Redesigning a Minibinder Against a Phage Tail Assembly Protein

The target is a phage tail assembly protein from Hyphomicrobiales, and the sequence used here may be only one domain of it. Proteins of this family help build the tail of a bacteriophage. The binder is a minibinder of 92 residues. Every structure and every binding effect described here was computed; nothing was measured, so whether any of these designs really binds is unknown.

Target sequence: MKYTLSSPVEFNGIEYKELTFREATTGDLMASDAVKGENSKMFAILASISDVPLPAFKKIKVSDLNKIMKATASLMGEPEESTEAGA

Starting binder sequence: SEKEKKERIKRRLKRLDEIQEEVKKENPGASPDEIADKAQEEFYKYLYKEKYGEDVDDKAGIDAAQDFMTPEEEDKIKNAMFAFLGELEANQ

This is the structural model for those sequences.
């Protein structure tokens, strides 16, 4: 899936405008294990499947992020947050 | 301290809510995307002013203000931003 940012972002001298997202693998999902917070985990996965550094990905404005999240829902694989233990 | 961090998060979330409603009221003809993006930018300008006591005057300063939040604060703030955009879209 390809998405063109309405406002390009820059990080370390590299500009990101057209992003390409692939289907998430187990390795991509594990990228979120090092990050706390539900949104931050989602952004870590999306950054991994687009090969965009997470700091650059966080600079994407909220309207583009919202569209990206909707467009990539089918690529994320099955959610595994089904847990019987609370607390 | 943990108490100071929790009070700061509450203050920043309250300010975000106020900014979001103000931008919505001031831009009645704007799309949900335009309103949400403007509110996000205004919130980062608020963070800059909170830290330095002066208005930010360039994009680099606005971008740098995102780093003034802890990971926990950023997650809660971003949740509120997405929730606001979702409400705007639902009310189209």
């Amino acid at each position: 899936m390809k998405y063109t940012l309405s406002s390009p972002v820059e990080f370390n001298g590299i500009e990101y405008k057209e992003l390409t997202f692939r289907e998430a693998t187990t390795g991509d999902l594990m990228a979120s294990d090092a990050v706390k917070g539900e949104n931050s985990k989602m952004f870590a996965i999306l950054a991994s499947i687009s090969d965009v550094p997470l700091p650059a990905f966080k600079k994407i404005k909220v309207s583009d992020l919202n569209k990206i999240m909707k467009a990539t829902a089918s690529l994320m694989g099955e959610p595994e947050e089904s847990t019987e233990a609370g607390a | 301290s943990e108490k100071e961090k929790k009070e700061r998060i509450k203050r920043r979330l309250k300010r975000l809510d106020e900014i979001q409603e103000e931008v919505k009221k001031e831009n009645p003809g704007a799309s949900p995307d335009e309103i949400a993006d403007k509110a996000q930018e205004e919130f980062y300008k608020y963070l800059y002013k909170e830290k330095y006591g002066e208005d930010v005057d360039d994009k680099a300063g606005i971008d740098a203000a995102q780093d003034f939040m802890t990971p926990e604060e950023e997650d809660k703030i971003k949740n509120a931003m997405f929730a606001f955009l979702g409400e705007l879209e639902a009310n189209q």

The site on the target is built mostly from helices and the loops beside them. It has a greasy patch (Phe43, Val62, Leu65 and Met69), polar residues around it (Asn39, Ser40, Ser63 and Asn66), and many positive charges (Lys58, Lys59, Lys61, Lys67 and Lys70). The starting binder met this surface mainly with helix 2, which carried Asp33, Asp37 and Gln40, and helix 4, which carried Glu74, Asp75, Asn79, Phe82, Leu85 and Glu89. Each new design below changed one or two binder residues in the working design, meaning the best one so far, and replaced it only if the predicted binding improved.

1. The first design carried A36Y, on helix 2 of the binder. The substitution was predicted to be strongly harmful, and the working design stayed as it was. Ala36 had made only slight contact with the target's Val62. With Tyr36 the model found no dependable placement for the binder, so there are no new contacts to read. A likely reason is size: a large ring had to fit where a very small side chain had been.

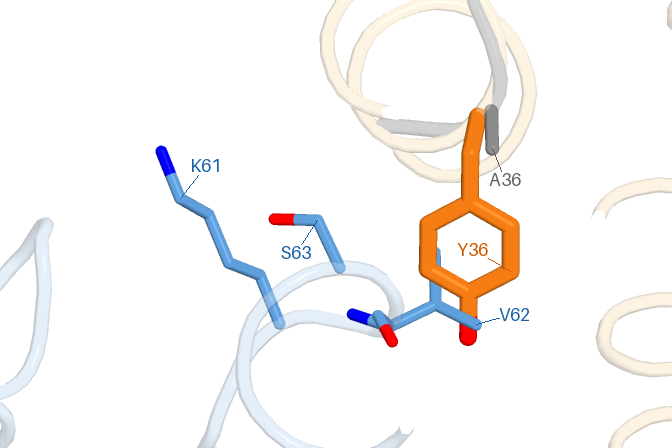
Close-up of A36Y laid onto the earlier design's pose, with the old side chain gray, the new one orange and target residues Lys61, Val62 and Ser63 blue. Throughout, dashed lines are the polar contacts of just the one model drawn; a bond that most other predictions lack is treated as absent in the text.

2. The next design combined L85T and E89Q, both on helix 4. Together they were computed to be unfavorable, so neither was kept. Leu85 had rested against the target's Asn66, and Thr85 kept only a faint contact there and with Val62. Glu89 had hydrogen-bonded to Asn66 and formed a salt bridge with the target's Lys70; Gln89 only grazed both. Gln has no charge to offer a lysine, which may have contributed, but the pair cannot be separated.

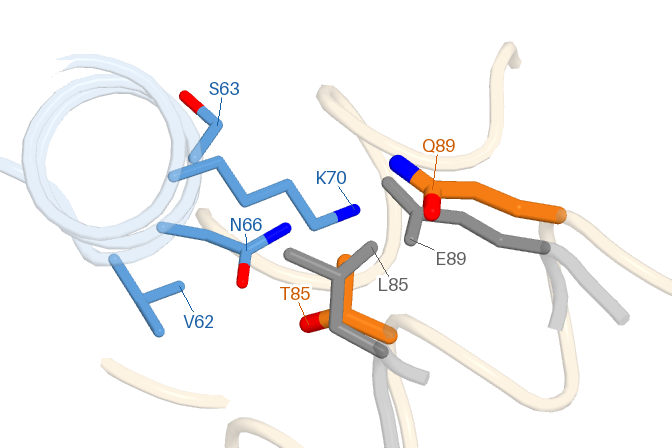
Close-up of L85T and E89Q, with target residues Val62, Ser63, Asn66 and Lys70.

3. This design joined N79D and L85I, again on helix 4. The pair was predicted to be harmless, with binding about the same, and the working design was left unchanged. Asp79 kept the hydrogen bond that Asn79 had made to the target's Asn39. Ile85 still packed against Asn66 and added Ser63. Elsewhere, Asp37 lost its salt bridge with the target's Lys61, while Asp75 exchanged a bond to the backbone of Ser40 for one to the backbone of Glu38. Ile is as greasy as Leu and similar in size, which fits the small effect.

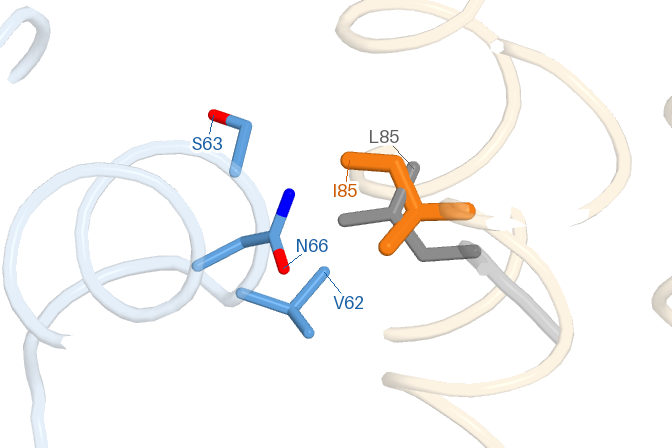
Close-up of L85I, with target residues Val62, Ser63 and Asn66.

4. Here the single substitution was D37W, on helix 2. It was computed to be highly unfavorable and was not carried forward. Asp37 had packed on the target's Lys61 and Ser63, formed a salt bridge with Lys61, and hydrogen-bonded to both the side chain and the backbone of Ser63. The model could not place the Trp37 variant with any confidence. Trp is bulky and uncharged, so it probably could not replace a small acid beside a lysine.

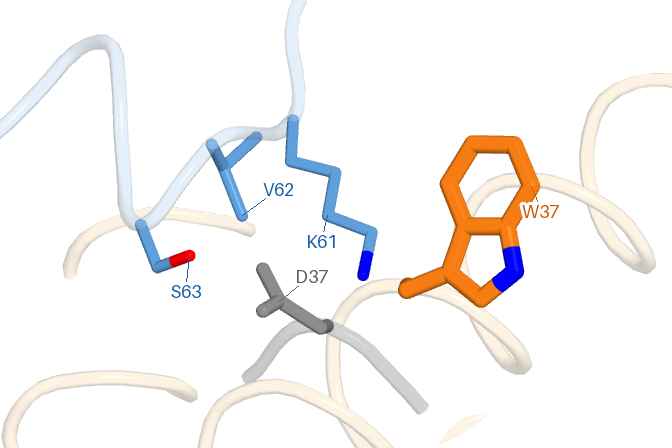
Close-up of D37W, with target residues Lys61, Val62 and Ser63.

5. The fifth design paired D33E on helix 2 with D75Q on helix 4. The combination was predicted to be harmful, and the working design remained in place. Glu33 still packed on the target's Ser63 but lost the salt bridge that Asp33 had made with Lys67. Gln75 still touched Gly37, and now Glu38, but its side chain no longer hydrogen-bonded to the backbone of Asn39 and Ser40; only a bond from the binder's own backbone to Asn39 was seen. Lost polar contacts may explain the result, though not which substitution mattered more.

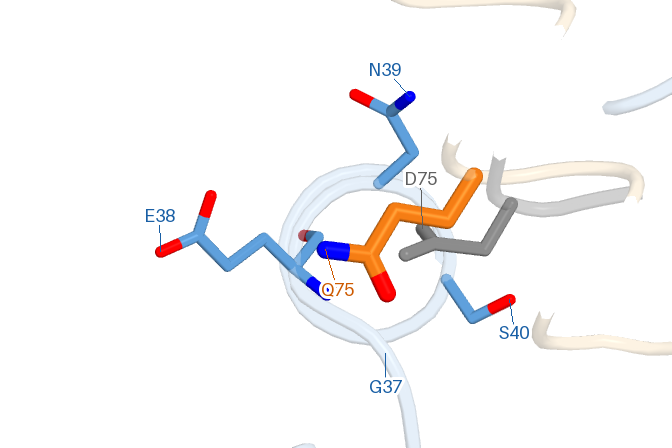
Close-up of D75Q, with target residues Gly37, Glu38, Asn39 and Ser40.

6. Next came D75E together with L85G, both on helix 4. This design was computed to be highly unfavorable and was dropped. Asp75 had packed on the target's Gly37 and bonded to the backbone of Asn39 and Ser40, while Leu85 had covered part of Asn66. No trustworthy arrangement emerged for the variant, so the fate of those contacts is unknown. Gly has no side chain with which to cover Asn66, but the contacts do not show how much of the loss came from either change.

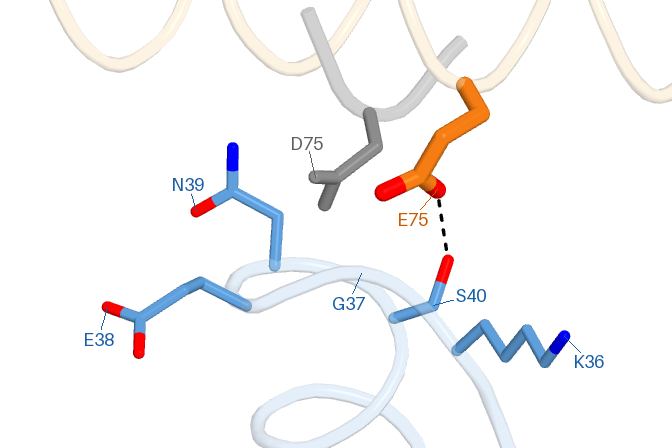
Close-up of D75E, with target residues Lys36, Gly37, Glu38, Asn39 and Ser40.

7. D75V was then tried alone. It was predicted to be harmful, and the working design did not change. In place of Asp75's packing on the target's Gly37 and its hydrogen bonds to the backbone of Asn39 and Ser40, Val75 made only weak contact with those last two residues. Lys78 of the binder gained packing on Phe43, which did not make up for the loss. Because Val cannot hydrogen-bond through its side chain, the missing bonds are the likely cause.

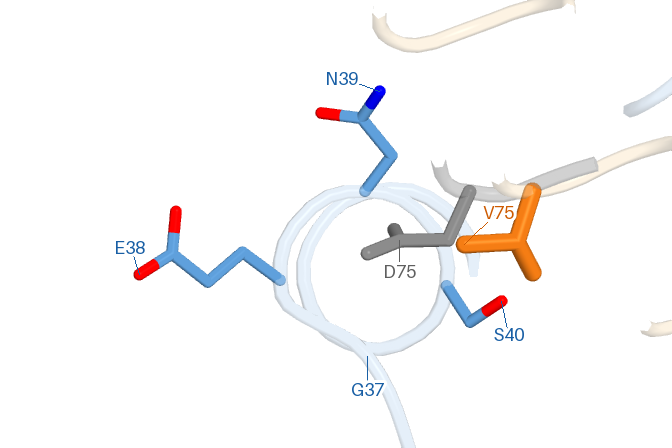
Close-up of D75V, with target residues Gly37, Glu38, Asn39 and Ser40.

8. The eighth design held D57S, in a loop, and K78Y, on helix 4. The pair was computed to be favorable, and both substitutions entered the working design. Residue 57 had no steady contact with the target before or after. Lys78 had lightly touched Asn39, Phe43 and Lys58 of the target, whereas Tyr78 packed on Asn39, Phe43 and Leu65. Asp75 gained a bond to the backbone of Glu38, and Asp37 lost its salt bridge with Lys61. An aromatic ring suits a greasy patch better than a charged lysine does, so K78Y is the likelier source of the gain, though it was not tested alone.

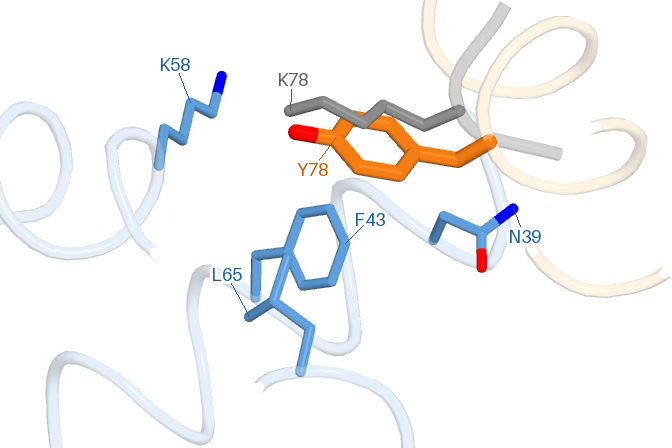
Close-up of K78Y, with target residues Asn39, Phe43, Lys58 and Leu65.

9. Helix 2 was changed twice in this design, by A36F and D37S. The result was predicted to be strongly harmful, and the working design kept Ala36 and Asp37. Asp37 was still packing on the target's Lys61 and hydrogen-bonding to the side chain and backbone of Ser63. The variant gave no reliable pose, so its own contacts cannot be described. Phe, like the Tyr tried earlier, is far larger than Ala, which may be part of the problem; the share due to D37S is unknown.

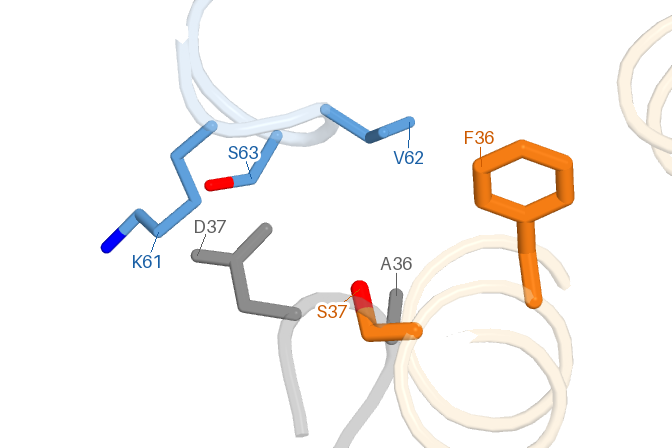
Close-up of D37S and A36F, with target residues Lys61, Val62 and Ser63.

10. D33N on helix 2 was combined with F82M on helix 4. Together they were computed to be unfavorable and were not retained. Asn33 kept its packing on the target's Ser63 but not the salt bridge with Lys67. Phe82 had covered Asn39, Phe43, Val62, Leu65, Asn66 and Met69; Met82 reached only Val62, Leu65 and Asn66. Tyr78 also lost its packing on Asn39 and Leu65, while Gln66 gained some on Lys59. A lost charge and a smaller greasy contact both point the same way, and the design does not separate them.

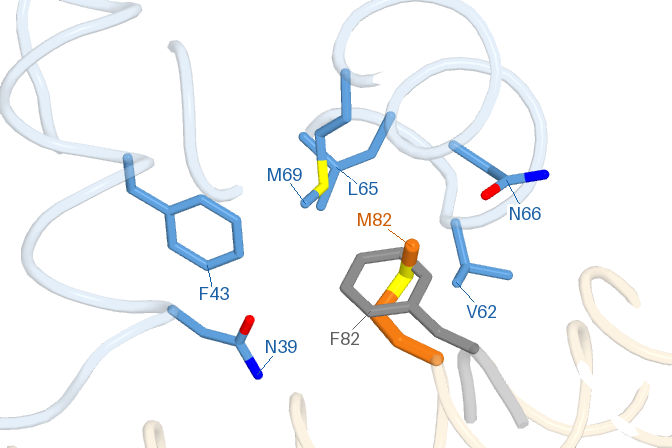
Close-up of F82M, with target residues Asn39, Phe43, Val62, Leu65, Asn66 and Met69.

11. This design brought together A36W on helix 2 and Y78F on helix 4. It was predicted to be strongly harmful, leaving the working design as before. Ala36 had barely met the target's Val62, and Tyr78 had packed on Asn39, Phe43 and Leu65. The model offered no firm pose for the variant. The bulk of Trp at position 36 is a plausible cause, but the effect of Y78F cannot be judged from this pair.

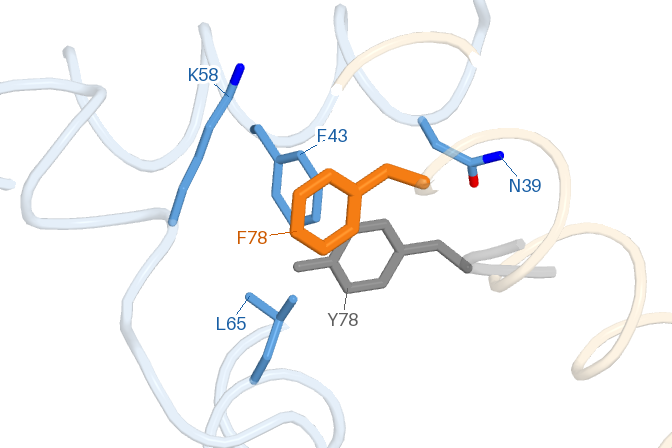
Close-up of Y78F, with target residues Asn39, Phe43, Lys58 and Leu65.

12. D33L was made by itself on helix 2. The substitution was computed to be unfavorable, and Asp33 stayed. Leu33 packed on the target's Ser63 and Lys67, so contact was not lost, but the salt bridge with Lys67 was. Gln40 and Gln66 even gained packing on Lys61 and Lys59. The likely reason is charge: a greasy side chain cannot pair with a lysine.

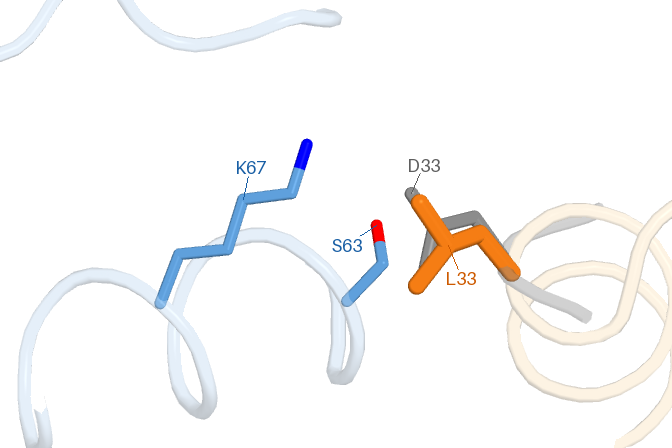
Close-up of D33L, with target residues Ser63 and Lys67.

13. The following design carried Q66W on helix 3 and D75Q on helix 4. The two were predicted to be harmful together, and neither was adopted. Trp66 kept the hydrogen bond to the backbone of the target's Lys58 and added packing on Phe43 and Lys58. Gln75 kept its packing on Gly37 and its own backbone's bond to Asn39, but lost the side-chain bonds Asp75 had made to Asn39 and to the backbone of Glu38 and Asn39. Those lost bonds may have outweighed the added packing.

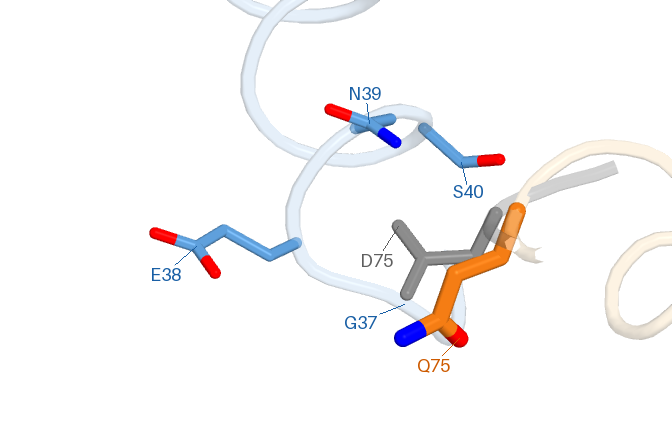
Close-up of D75Q, with target residues Gly37, Glu38, Asn39 and Ser40.

14. Two acids on helix 2 were replaced here, through D33S and D37I. The outcome was computed to be unfavorable, and the working design kept both acids. Ser33 made only passing contact with the target's Ser63 and lost the salt bridge with Lys67. Ile37 packed on Ser63 but gave up the hydrogen bonds there and the packing on Lys61. Asp63 also lost its contact with Lys59. Removing two negative charges from a lysine-rich surface probably hurt, but the two losses cannot be weighed separately.

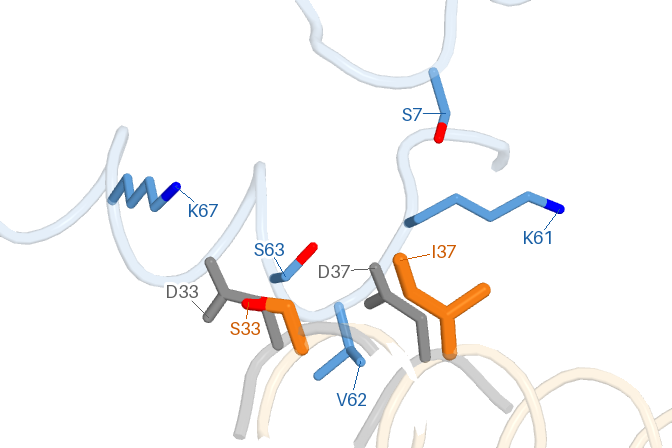
Close-up of D37I and D33S, with target residues Ser7, Lys61, Val62, Ser63 and Lys67.

15. E41D on helix 2 was joined with N79S on helix 4. The pair was predicted to be helpful, and both became part of the working design. Glu41 had made no steady contact, whereas Asp41 formed a salt bridge with the target's Lys61. Ser79 kept the hydrogen bond to Asn39 that Asn79 had made. Asp63 lost its packing on Lys59. The new salt bridge is a reasonable explanation, although N79S may also have contributed.

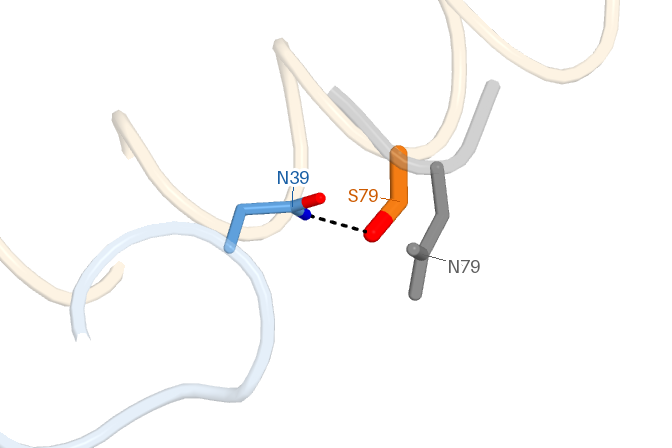
Close-up of N79S, with target residue Asn39.

16. I62T, on helix 3, was tested alone. It was computed to be favorable and was carried into the working design. Ile62 had no steady contact with the target, while Thr62 packed on Lys59. Around it, the binder's Lys59 formed a salt bridge with the target's Glu10, the binder's Asp63 formed one with the target's Lys59, and Gln66 hydrogen-bonded to the backbone of Pro55. These added polar contacts probably account for the gain, though why one substitution brought them all is not clear from the contacts.

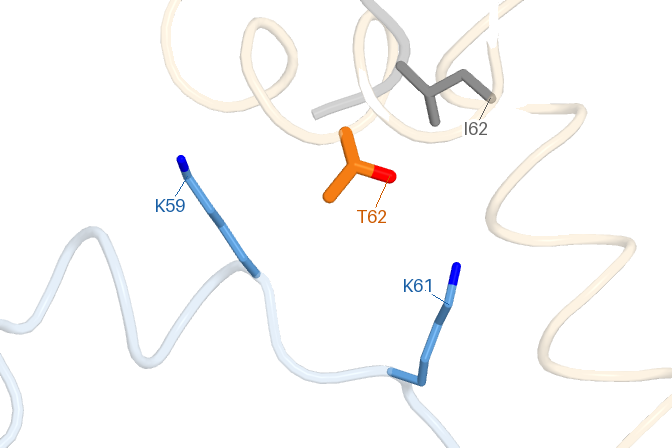
Close-up of I62T, with target residues Lys59 and Lys61.

The best design overall was this last one, which carried E41D, D57S, I62T, K78Y and N79S. Its binding was predicted to be far better than that of the starting design.

Final binder sequence: SEKEKKERIKRRLKRLDEIQEEVKKENPGASPDEIADKAQDEFYKYLYKEKYGEDVSDKAGTDAAQDFMTPEEEDKIYSAMFAFLGELEANQ

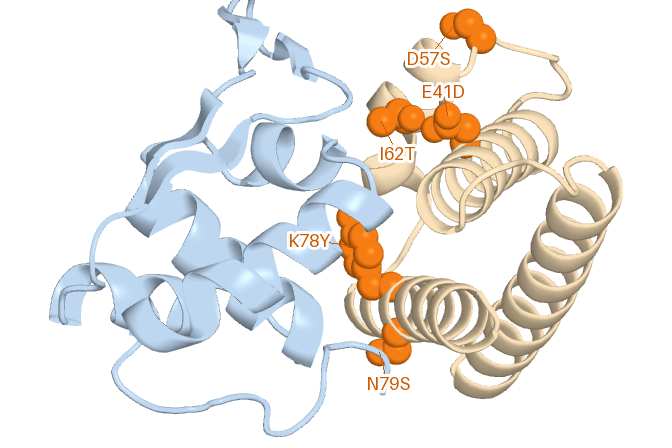
The whole final complex, with the target pale blue, the binder pale orange and the side chains that differ from the start shown as orange spheres.

What this target wants from a binder, as far as the predictions go, is negative charge along helix 2, a greasy center on helix 4 and polar contacts around the edges. On helix 2, they favor Asp at position 33, facing Lys67: Leu alone was unfavorable there, and Glu, Asn and Ser each appeared in weaker pairs. They also favor Asp at 37, near Lys61 and Ser63, and perhaps Asp at 41, which reached Lys61. Position 36 should stay small, since Tyr alone was strongly harmful and both designs with Phe or Trp there also failed badly.

On helix 4, the predictions favor Asp at 75, where Val alone was harmful and the designs with Gln or Glu also fell behind. They favor large greasy or aromatic side chains facing the patch around Phe43: Phe at 82 and, probably, Tyr at 78. Leu or Ile appears to suit position 85, a small polar residue that can bond to Asn39 suits 79, and Glu at 89 suits nearby Lys70. On helix 3, Thr at 62 was favorable on its own, alongside polar and charged neighbors that met Glu10, Pro55 and Lys59.

The things to avoid are bulk at position 36, the loss of acids that face lysines, and greasy replacements where a side chain had been hydrogen-bonding. Extra packing did not reliably make up for such losses. Where substitutions were tried only in pairs, as at 41, 78, 79, 82, 85 and 89, the advice is less certain, and testing each one alone would be a sensible next step.